Reshaping a minibinder against a PrcB C-terminal domain-containing protein

We start with an 89-residue helical minibinder and its target, a PrcB C-terminal domain-containing protein from Bacteroidales.

Target: MCACDSESEDFIYKEYELPAKAGALELDIETDKAVLINDEAEFQRVFSNFPNAKAVDFKNYTLLLVKGVSTSGIRSIEKTILKTDNKYMFTIQVNKNIAAVMEPWCLAYIIPKTSEENIILSVTYELL

Starting binder: MDPDEREAEELAEESPELKEAYERFKNKLRELEESGEIKEGERTSFAHRIIGPGLLKWAETEEEKQKVARLMQLVRRMFKKFLRRVRRQ

Here is the predicted structure of the unmutated complex.
């Protein structure tokens, strides 16, 4: 089953439901980068510890992952996604609090089939 | 001068497209300050709506994409500082 809605409207993105929040923090991917999963083999490698992860139709779609680590607690994460033609700009602002913890985070999106050259990622960390 | 503003000005000088985007951002910020009208939904997307599409179409190389990403970080921080200033009431 396609995880993305393929309705007639120009499809921009759909949030991918990661396995439980704590589980998503264990994904073996680089931080501070847009990681694109474009085939089942890579998906199985990345999600090997999460057998219940939702399937993605990699014939038509890309799974985009962004993982990072905040140097203090996270109050909120603001996300803005812009699509122009076949290019995407993902902007993520991590609003931190003063709690002295290292807090990882991960976001996931299903987008039309694409590659890294079409993605611009901007991550910003701000204290409240 | 605000360090974010200084860096944005330096970055803007690296290409005509970055400079045009930065100047457009500053002009729109000035217009917003003069009008006093800040829409609720625009607080987090202002820079993206004003300069995002043009920059996204322009950037093709990794170097250009990194410059766009950095400019967006800087102008978003500048916008948040602007909002804090006007919220003084």
């Amino acid at each position: 089953m396609c995880a993305c809605d393929s309705e007639s409207e120009d499809f921009i993105y759909k949030e991918y439901e990661l396995p439980a929040k704590a589980g998503a923090l264990e994904l073996d991917i680089e931080t501070d980068k847009a990681v694109l999963i474009n085939d089942e083999a890579e998906f199985q490698r990345v999600f090997s510890n999460f057998p219940n992860a939702k399937a993605v139709d990699f014939k038509n779609y890309t799974l985009l992952l962004v993982k990072g680590v905040s140097t203090s607690g996270i109050r909120s994460i603001e996300k803005t996604i812009l699509k122009t033609d076949n290019k995407y700009m993902f902007t993520i602002q991590v609003n931190k609090n003063i709690a002295a913890v290292m807090e990882p985070w991960c976001l996931a999106y299903i987008i039309p089939k694409t590659s890294e050259e079409n993605i611009i990622l901007s991550v910003t960390y701000e204290l409240l | 001068m605000d360090p974010d503003e200084r860096e944005a000005e330096e970055l803007a000088e690296e290409s005509p497209e970055l400079k045009e985007a930065y100047e457009r951002f500053k002009n729109k910020l000035r217009e917003l300050e003069e009008s006093g009208e800040i829409k609720e939904g625009e607080r987090t997307s202002f820079a993206h709506r004003i300069i995002g599409p043009g920059l996204l179409k322009w950037a093709e190389t990794e170097e250009e994409k990194q410059k766009v990403a950095r400019l967006m970080q800087l102008v978003r921080r500048m916008f948040k500082k602007f909002l804090r200033r006007v919220r003084r009431q």

The binder lays its third and fourth helices across the target's strands. From helix 3, L56 nestles among target L82, T84, K87, Y88, M89 and I120. Helix 4 runs along the target from E116 to E126, with V68 on target I120 and M72 on target M89. All structures here are computed, and each substitution's effect is inferred from those predictions rather than measured. Every variant is built on the best design so far, the reference, and substitutions always name binder residues.

1. We begin with L56K, A59F and K80N. L56 fills the niche just described, the backbone of A59 hydrogen-bonds to target K87, and K80 grazes target E78, Q93 and N95. The complex is predicted to be far looser than with the reference, and no reliable pose emerges. Putting a charge in leucine's greasy niche is a plausible cause, though these substitutions cannot be separated.

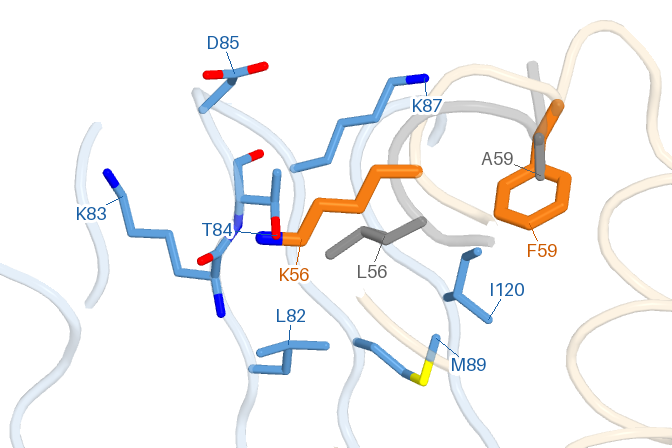
L56K and A59F on the reference pose near target L82, K87, M89 and I120, with old side chains gray, new ones orange and target residues blue. Throughout, dashed lines are the polar contacts of just the one model drawn; a bond that most other predictions lack is treated as absent in the text.

2. Next come T44P, H48D and K65R. T44 brushes target T80, H48 contacts target T80 and T91, and K65 rests on target I120 while hydrogen-bonding to the target backbone at E116 and I119. Modeling suggests that the binder gains affinity, and all three substitutions enter the reference. P44 meets target E78, D48 keeps histidine's contacts, and R65 stays on I120 but now bonds to the backbone of target E117. Proline may steady the start of helix 3, but the credit is shared.

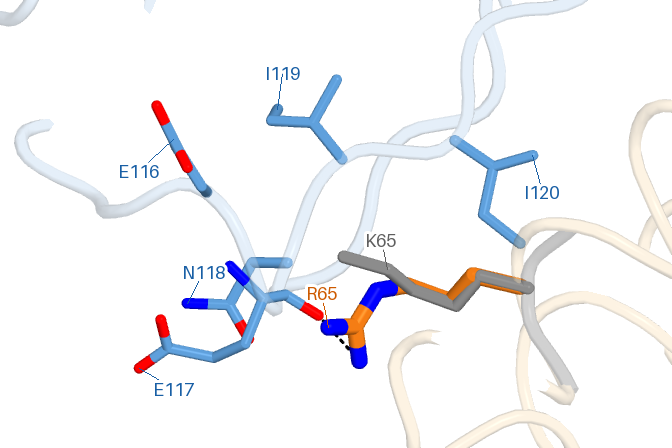
K65R beside target E116, E117, I119 and I120.

3. Now consider G52D, V68S, A69L and M72A. G52 lies close to target L82 and M89, V68 and M72 cover target I120 and M89, and the backbone of A69 bonds to target S122. The predicted call is greatly reduced binding. The model cannot place the binder with confidence, perhaps because two hydrophobic contacts shrink while two small residues grow.

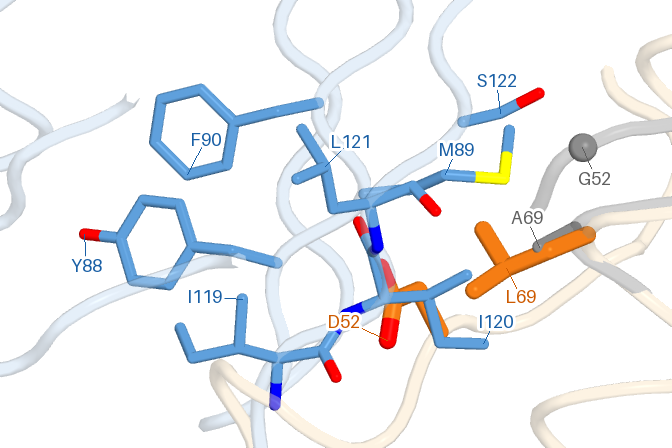
A69L and G52D on the reference pose near target M89, I120 and S122.

4. This variant combines D48M, G52L, Q73E and K80E. In the reference, D48 hydrogen-bonds to target T91, Q73 to the backbone of target V123 and K80 to target N95, while G52 skims target L82 and M89. Per the model, binding moves sharply downward, with no dependable pose. Lost hydrogen bonds or crowding at position 52 could each contribute.

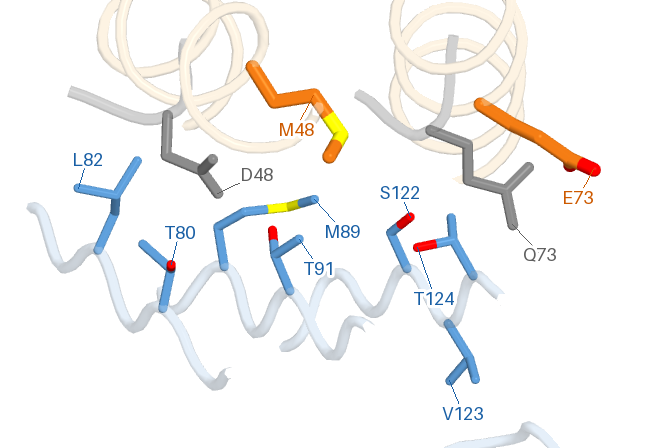
D48M and Q73E near target T80, T91 and V123.

5. R77T replaces an arginine that lies against target T124 and forms a salt bridge with target E126. Grafting it onto the reference improves the predicted grip, so we keep it. Threonine hydrogen-bonds to E126 instead. A short polar side chain may fit here more easily than a long, flexible one, even at the cost of a charge pair.

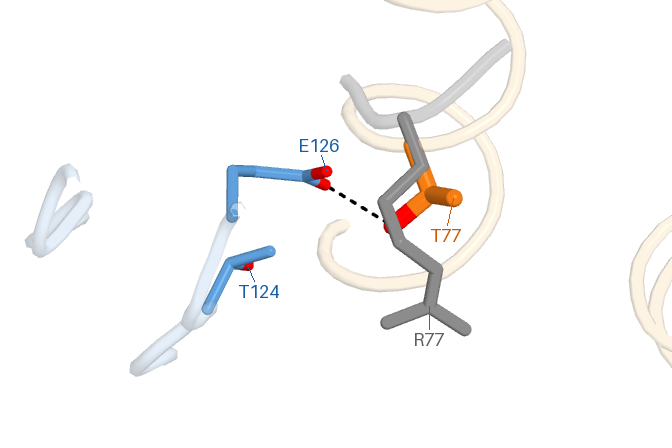
R77T beside target T124 and E126.

6. We turn to E10R, E37K, Q73G and K80N. E10 and E37 have no lasting target contact, Q73 bonds to the backbone of target V123, and K80 lightly touches target Q93, N95 and L128. The modeled complex is likely tighter, and this variant becomes the reference. R10 and K37 stay off the interface, the backbone of G73 bonds to target S122, and N80 bonds to target Q93 and touches E126. Binder P44 and R76 also reach Q93, and R84 pairs with E126, although D48 and T77 lose their hydrogen bonds. Shorter side chains may let helix 4 settle differently, but no substitution is isolated.

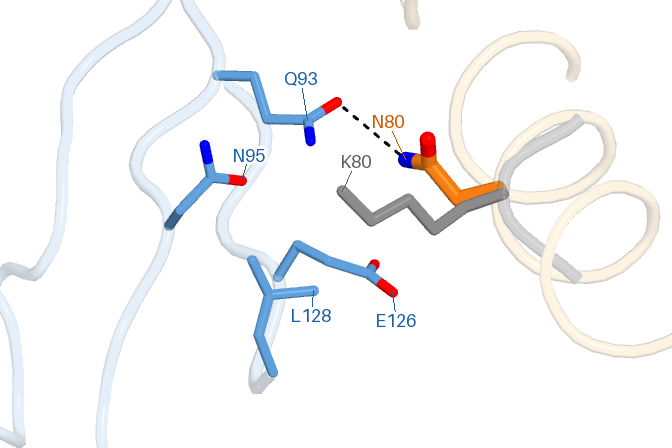
K80N among target Q93, N95, E126 and L128.

7. Here we have A59L, E60V, A69G and R76K. A59 and A69 make backbone bonds to target K87 and S122, E60 grazes K87, and R76 hydrogen-bonds to target T80 and Q93. Modeling suggests a large loss of affinity and yields no trustworthy pose. Lysine may be unable to reproduce arginine's bonds, though the other substitutions could matter as much.

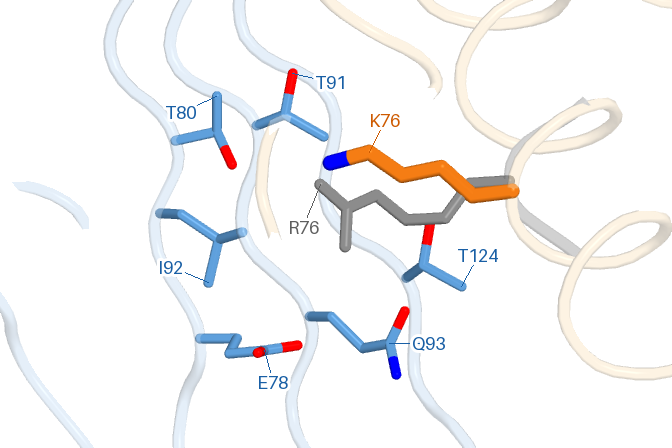
R76K on the reference pose near target T80, T91 and Q93.

8. G52P replaces the glycine that skims target L82 and M89. The prediction is much weaker binding. P52 makes no steady contact, and binder P44, S45 and D48 lose their contacts with target Q93, T80 and T91, respectively. New salt bridges elsewhere do not compensate. Proline lacks the amide hydrogen a helix needs, so it probably distorts helix 3.

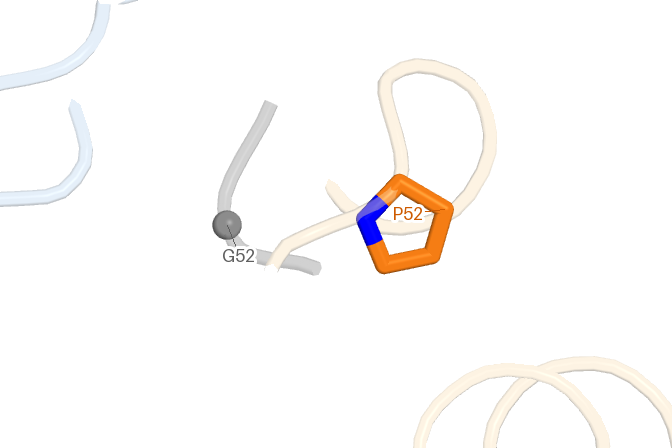
A close-up of G52P, with the reference binder laid onto the variant's pose.

9. The next variant carries D48E, R49E and R65I. D48 sits on target T80 and T91, R49 brushes target T80 and L82, and R65 contacts target E117 and I120. In the model, binding drops steeply. E48 keeps only T91, E49 has no lasting contact, and I65 holds both neighbors but loses the hydrogen bond to E117's backbone. That lost bond may contribute, as may extra negative charge facing an acidic target.

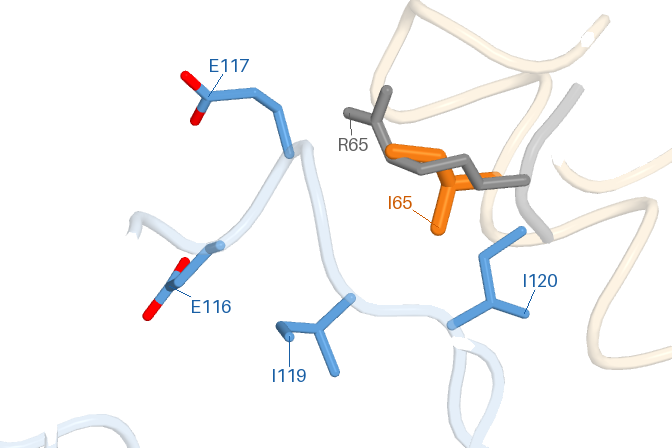
R65I beside target E117 and I120.

10. M72K changes just the methionine resting on target M89. Adding it to the reference greatly loosens the predicted grip, leaving no credible pose. Lysine is similarly long and flexible, so the likely problem is a charged tip where the target offers a nonpolar partner.

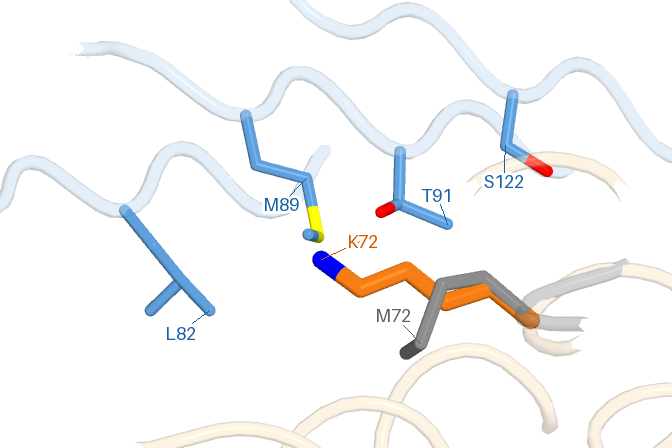
M72K on the reference pose near target L82, M89, T91 and S122.

11. Now take G52E, P53Y, K57Q and M72S. G52 and P53 face target L82, K57 contacts target T84 and K87, and M72 covers target M89. The predicted complex is far looser. E52 reaches target L82, M89 and T91, Y53 stays on L82, and Q57 bonds to T84. However, S72 scarcely meets M89, and contacts at binder positions 44, 45 and 48 are lost. The new contacts may come at the price of displacing helix 3 and uncovering M89.

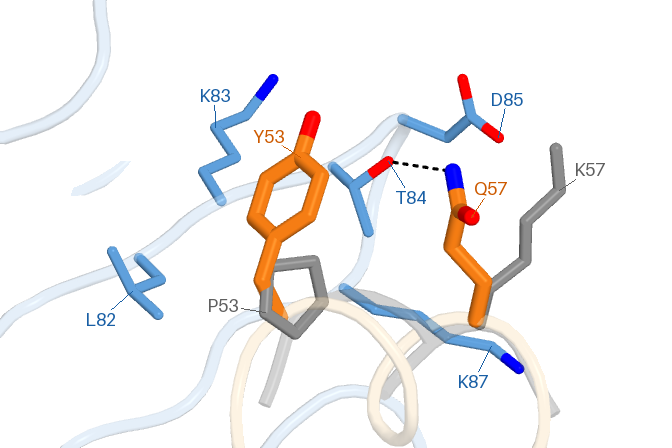
K57Q and P53Y near target L82, T84 and K87.

12. G52S adds a small polar side chain to the glycine facing target L82 and M89. Modeling suggests that the binder loses affinity. Serine still only grazes those residues, but binder P53 leaves L82, L56 leaves target K83, and K57 loses its backbone bond to target K87. Even this much bulk seems to nudge helix 3 away.

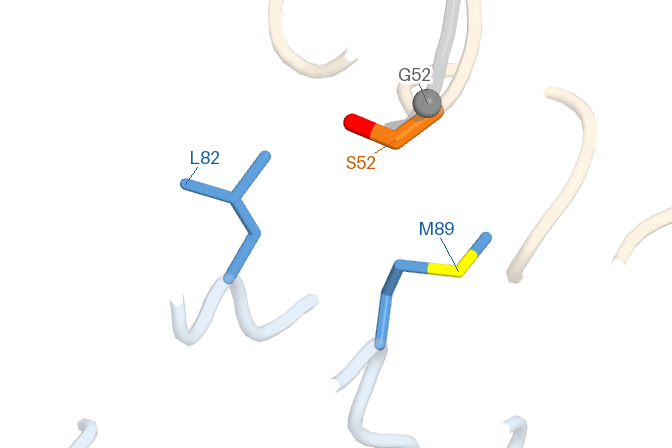
G52S beside target L82 and M89.

13. A69I enlarges the alanine whose backbone bonds to target S122. The forecast is markedly reduced binding. Isoleucine touches target I120, but both position 69 and binder G73 lose their bonds to S122. The branched side chain probably props helix 4 off the strand.

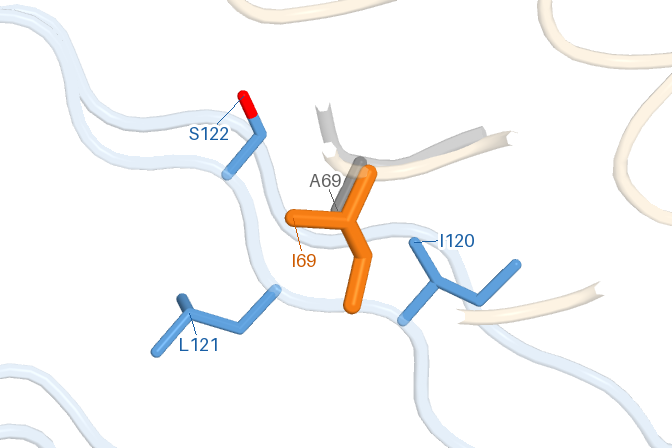
A69I near target I120, L121 and S122.

14. A69V puts a smaller branched residue at that same position facing target S122. Per the model, binding moves downward, though less steeply than with isoleucine. Both bonds to S122 again disappear, and binder R76 no longer leans on target Q93. The trend suggests little room for more than alanine's methyl group.

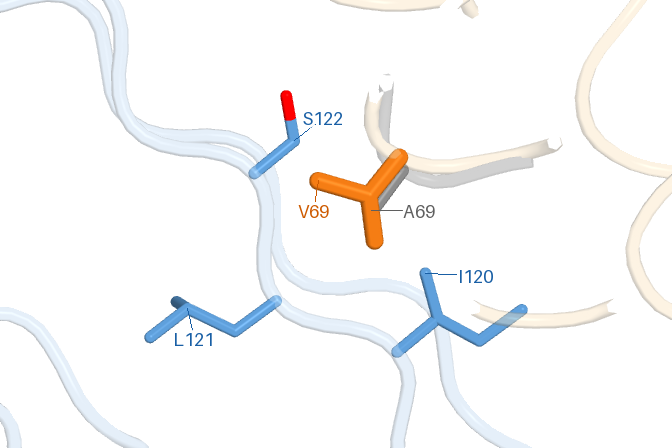
A69V near target I120, L121 and S122.

15. We now combine D48M, L56Q, R65K and A69W. D48 rests on target T80 and T91, L56 fills the niche by target M89 and I120, and R65 and A69 bond to target E117 and S122. Together these substitutions greatly weaken the predicted grip, and the pose becomes uncertain. Tryptophan at cramped position 69 and a polar group at 56 are both suspects.

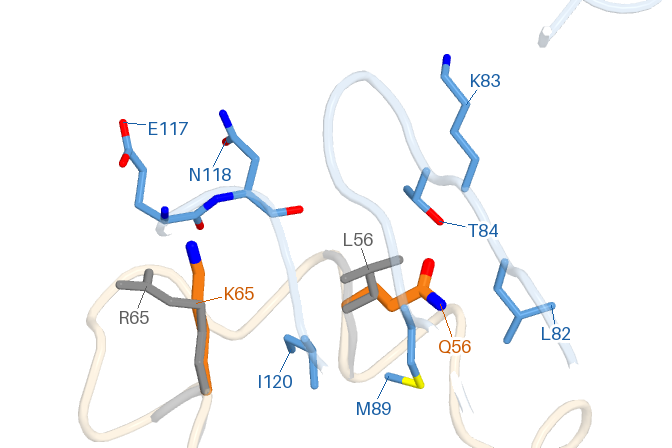
L56Q and R65K on the reference pose near target L82, M89, E117 and I120.

16. R84V replaces the arginine that forms a salt bridge with target E126. The complex is predicted to be about as tight as with the reference, which we retain. Valine makes no steady contact, but binder T77 regains its hydrogen bond to E126. That exchange may explain why the bridge appears dispensable.

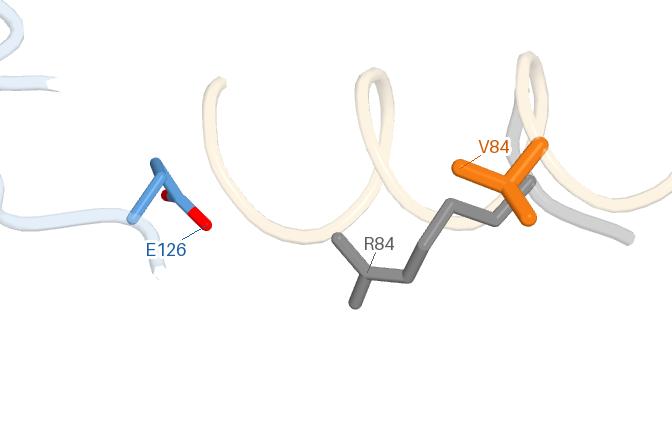
R84V beside target E126.

The best design overall is variant 6, carrying E10R, E37K, T44P, H48D, K65R, Q73G, R77T and K80N. It is predicted to bind far better than the start, with a confidently modeled interface.

Final binder: MDPDEREAERLAEESPELKEAYERFKNKLRELEESGKIKEGERPSFADRIIGPGLLKWAETEEERQKVARLMGLVRTMFNKFLRRVRRQ

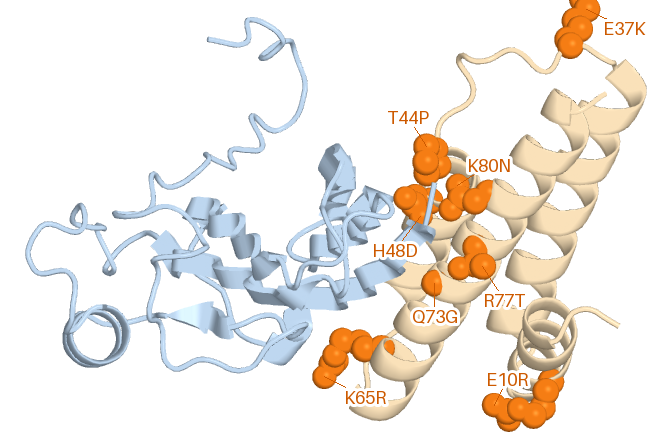
The whole final complex, with the target pale blue, the binder pale orange and side chains that differ from the start as orange spheres.

So what does this target want? The predictions favor a nonpolar center, with binder L56, V68 and M72 covering the region around target M89 and I120. The evidence is clearest at 72, since 56 and 68 change only in combinations. They also favor very small residues where the helices approach the strands: glycine at binder position 52 and alanine at 69, which preserves the backbone bonds from A69 and G73 to target S122.

Around that center, the favored design sets binder P44 and D48 against target E78, T80 and T91, and offers hydrogen bonds from R65 to target E117 and from R76 and N80 to target Q93. Near target E126, threonine is preferred to arginine at binder position 77, and the salt bridge from 84 looks optional. The predictions argue against charge at 72, proline at 52, and added bulk at 52 or 69, even when that bulk makes new contacts.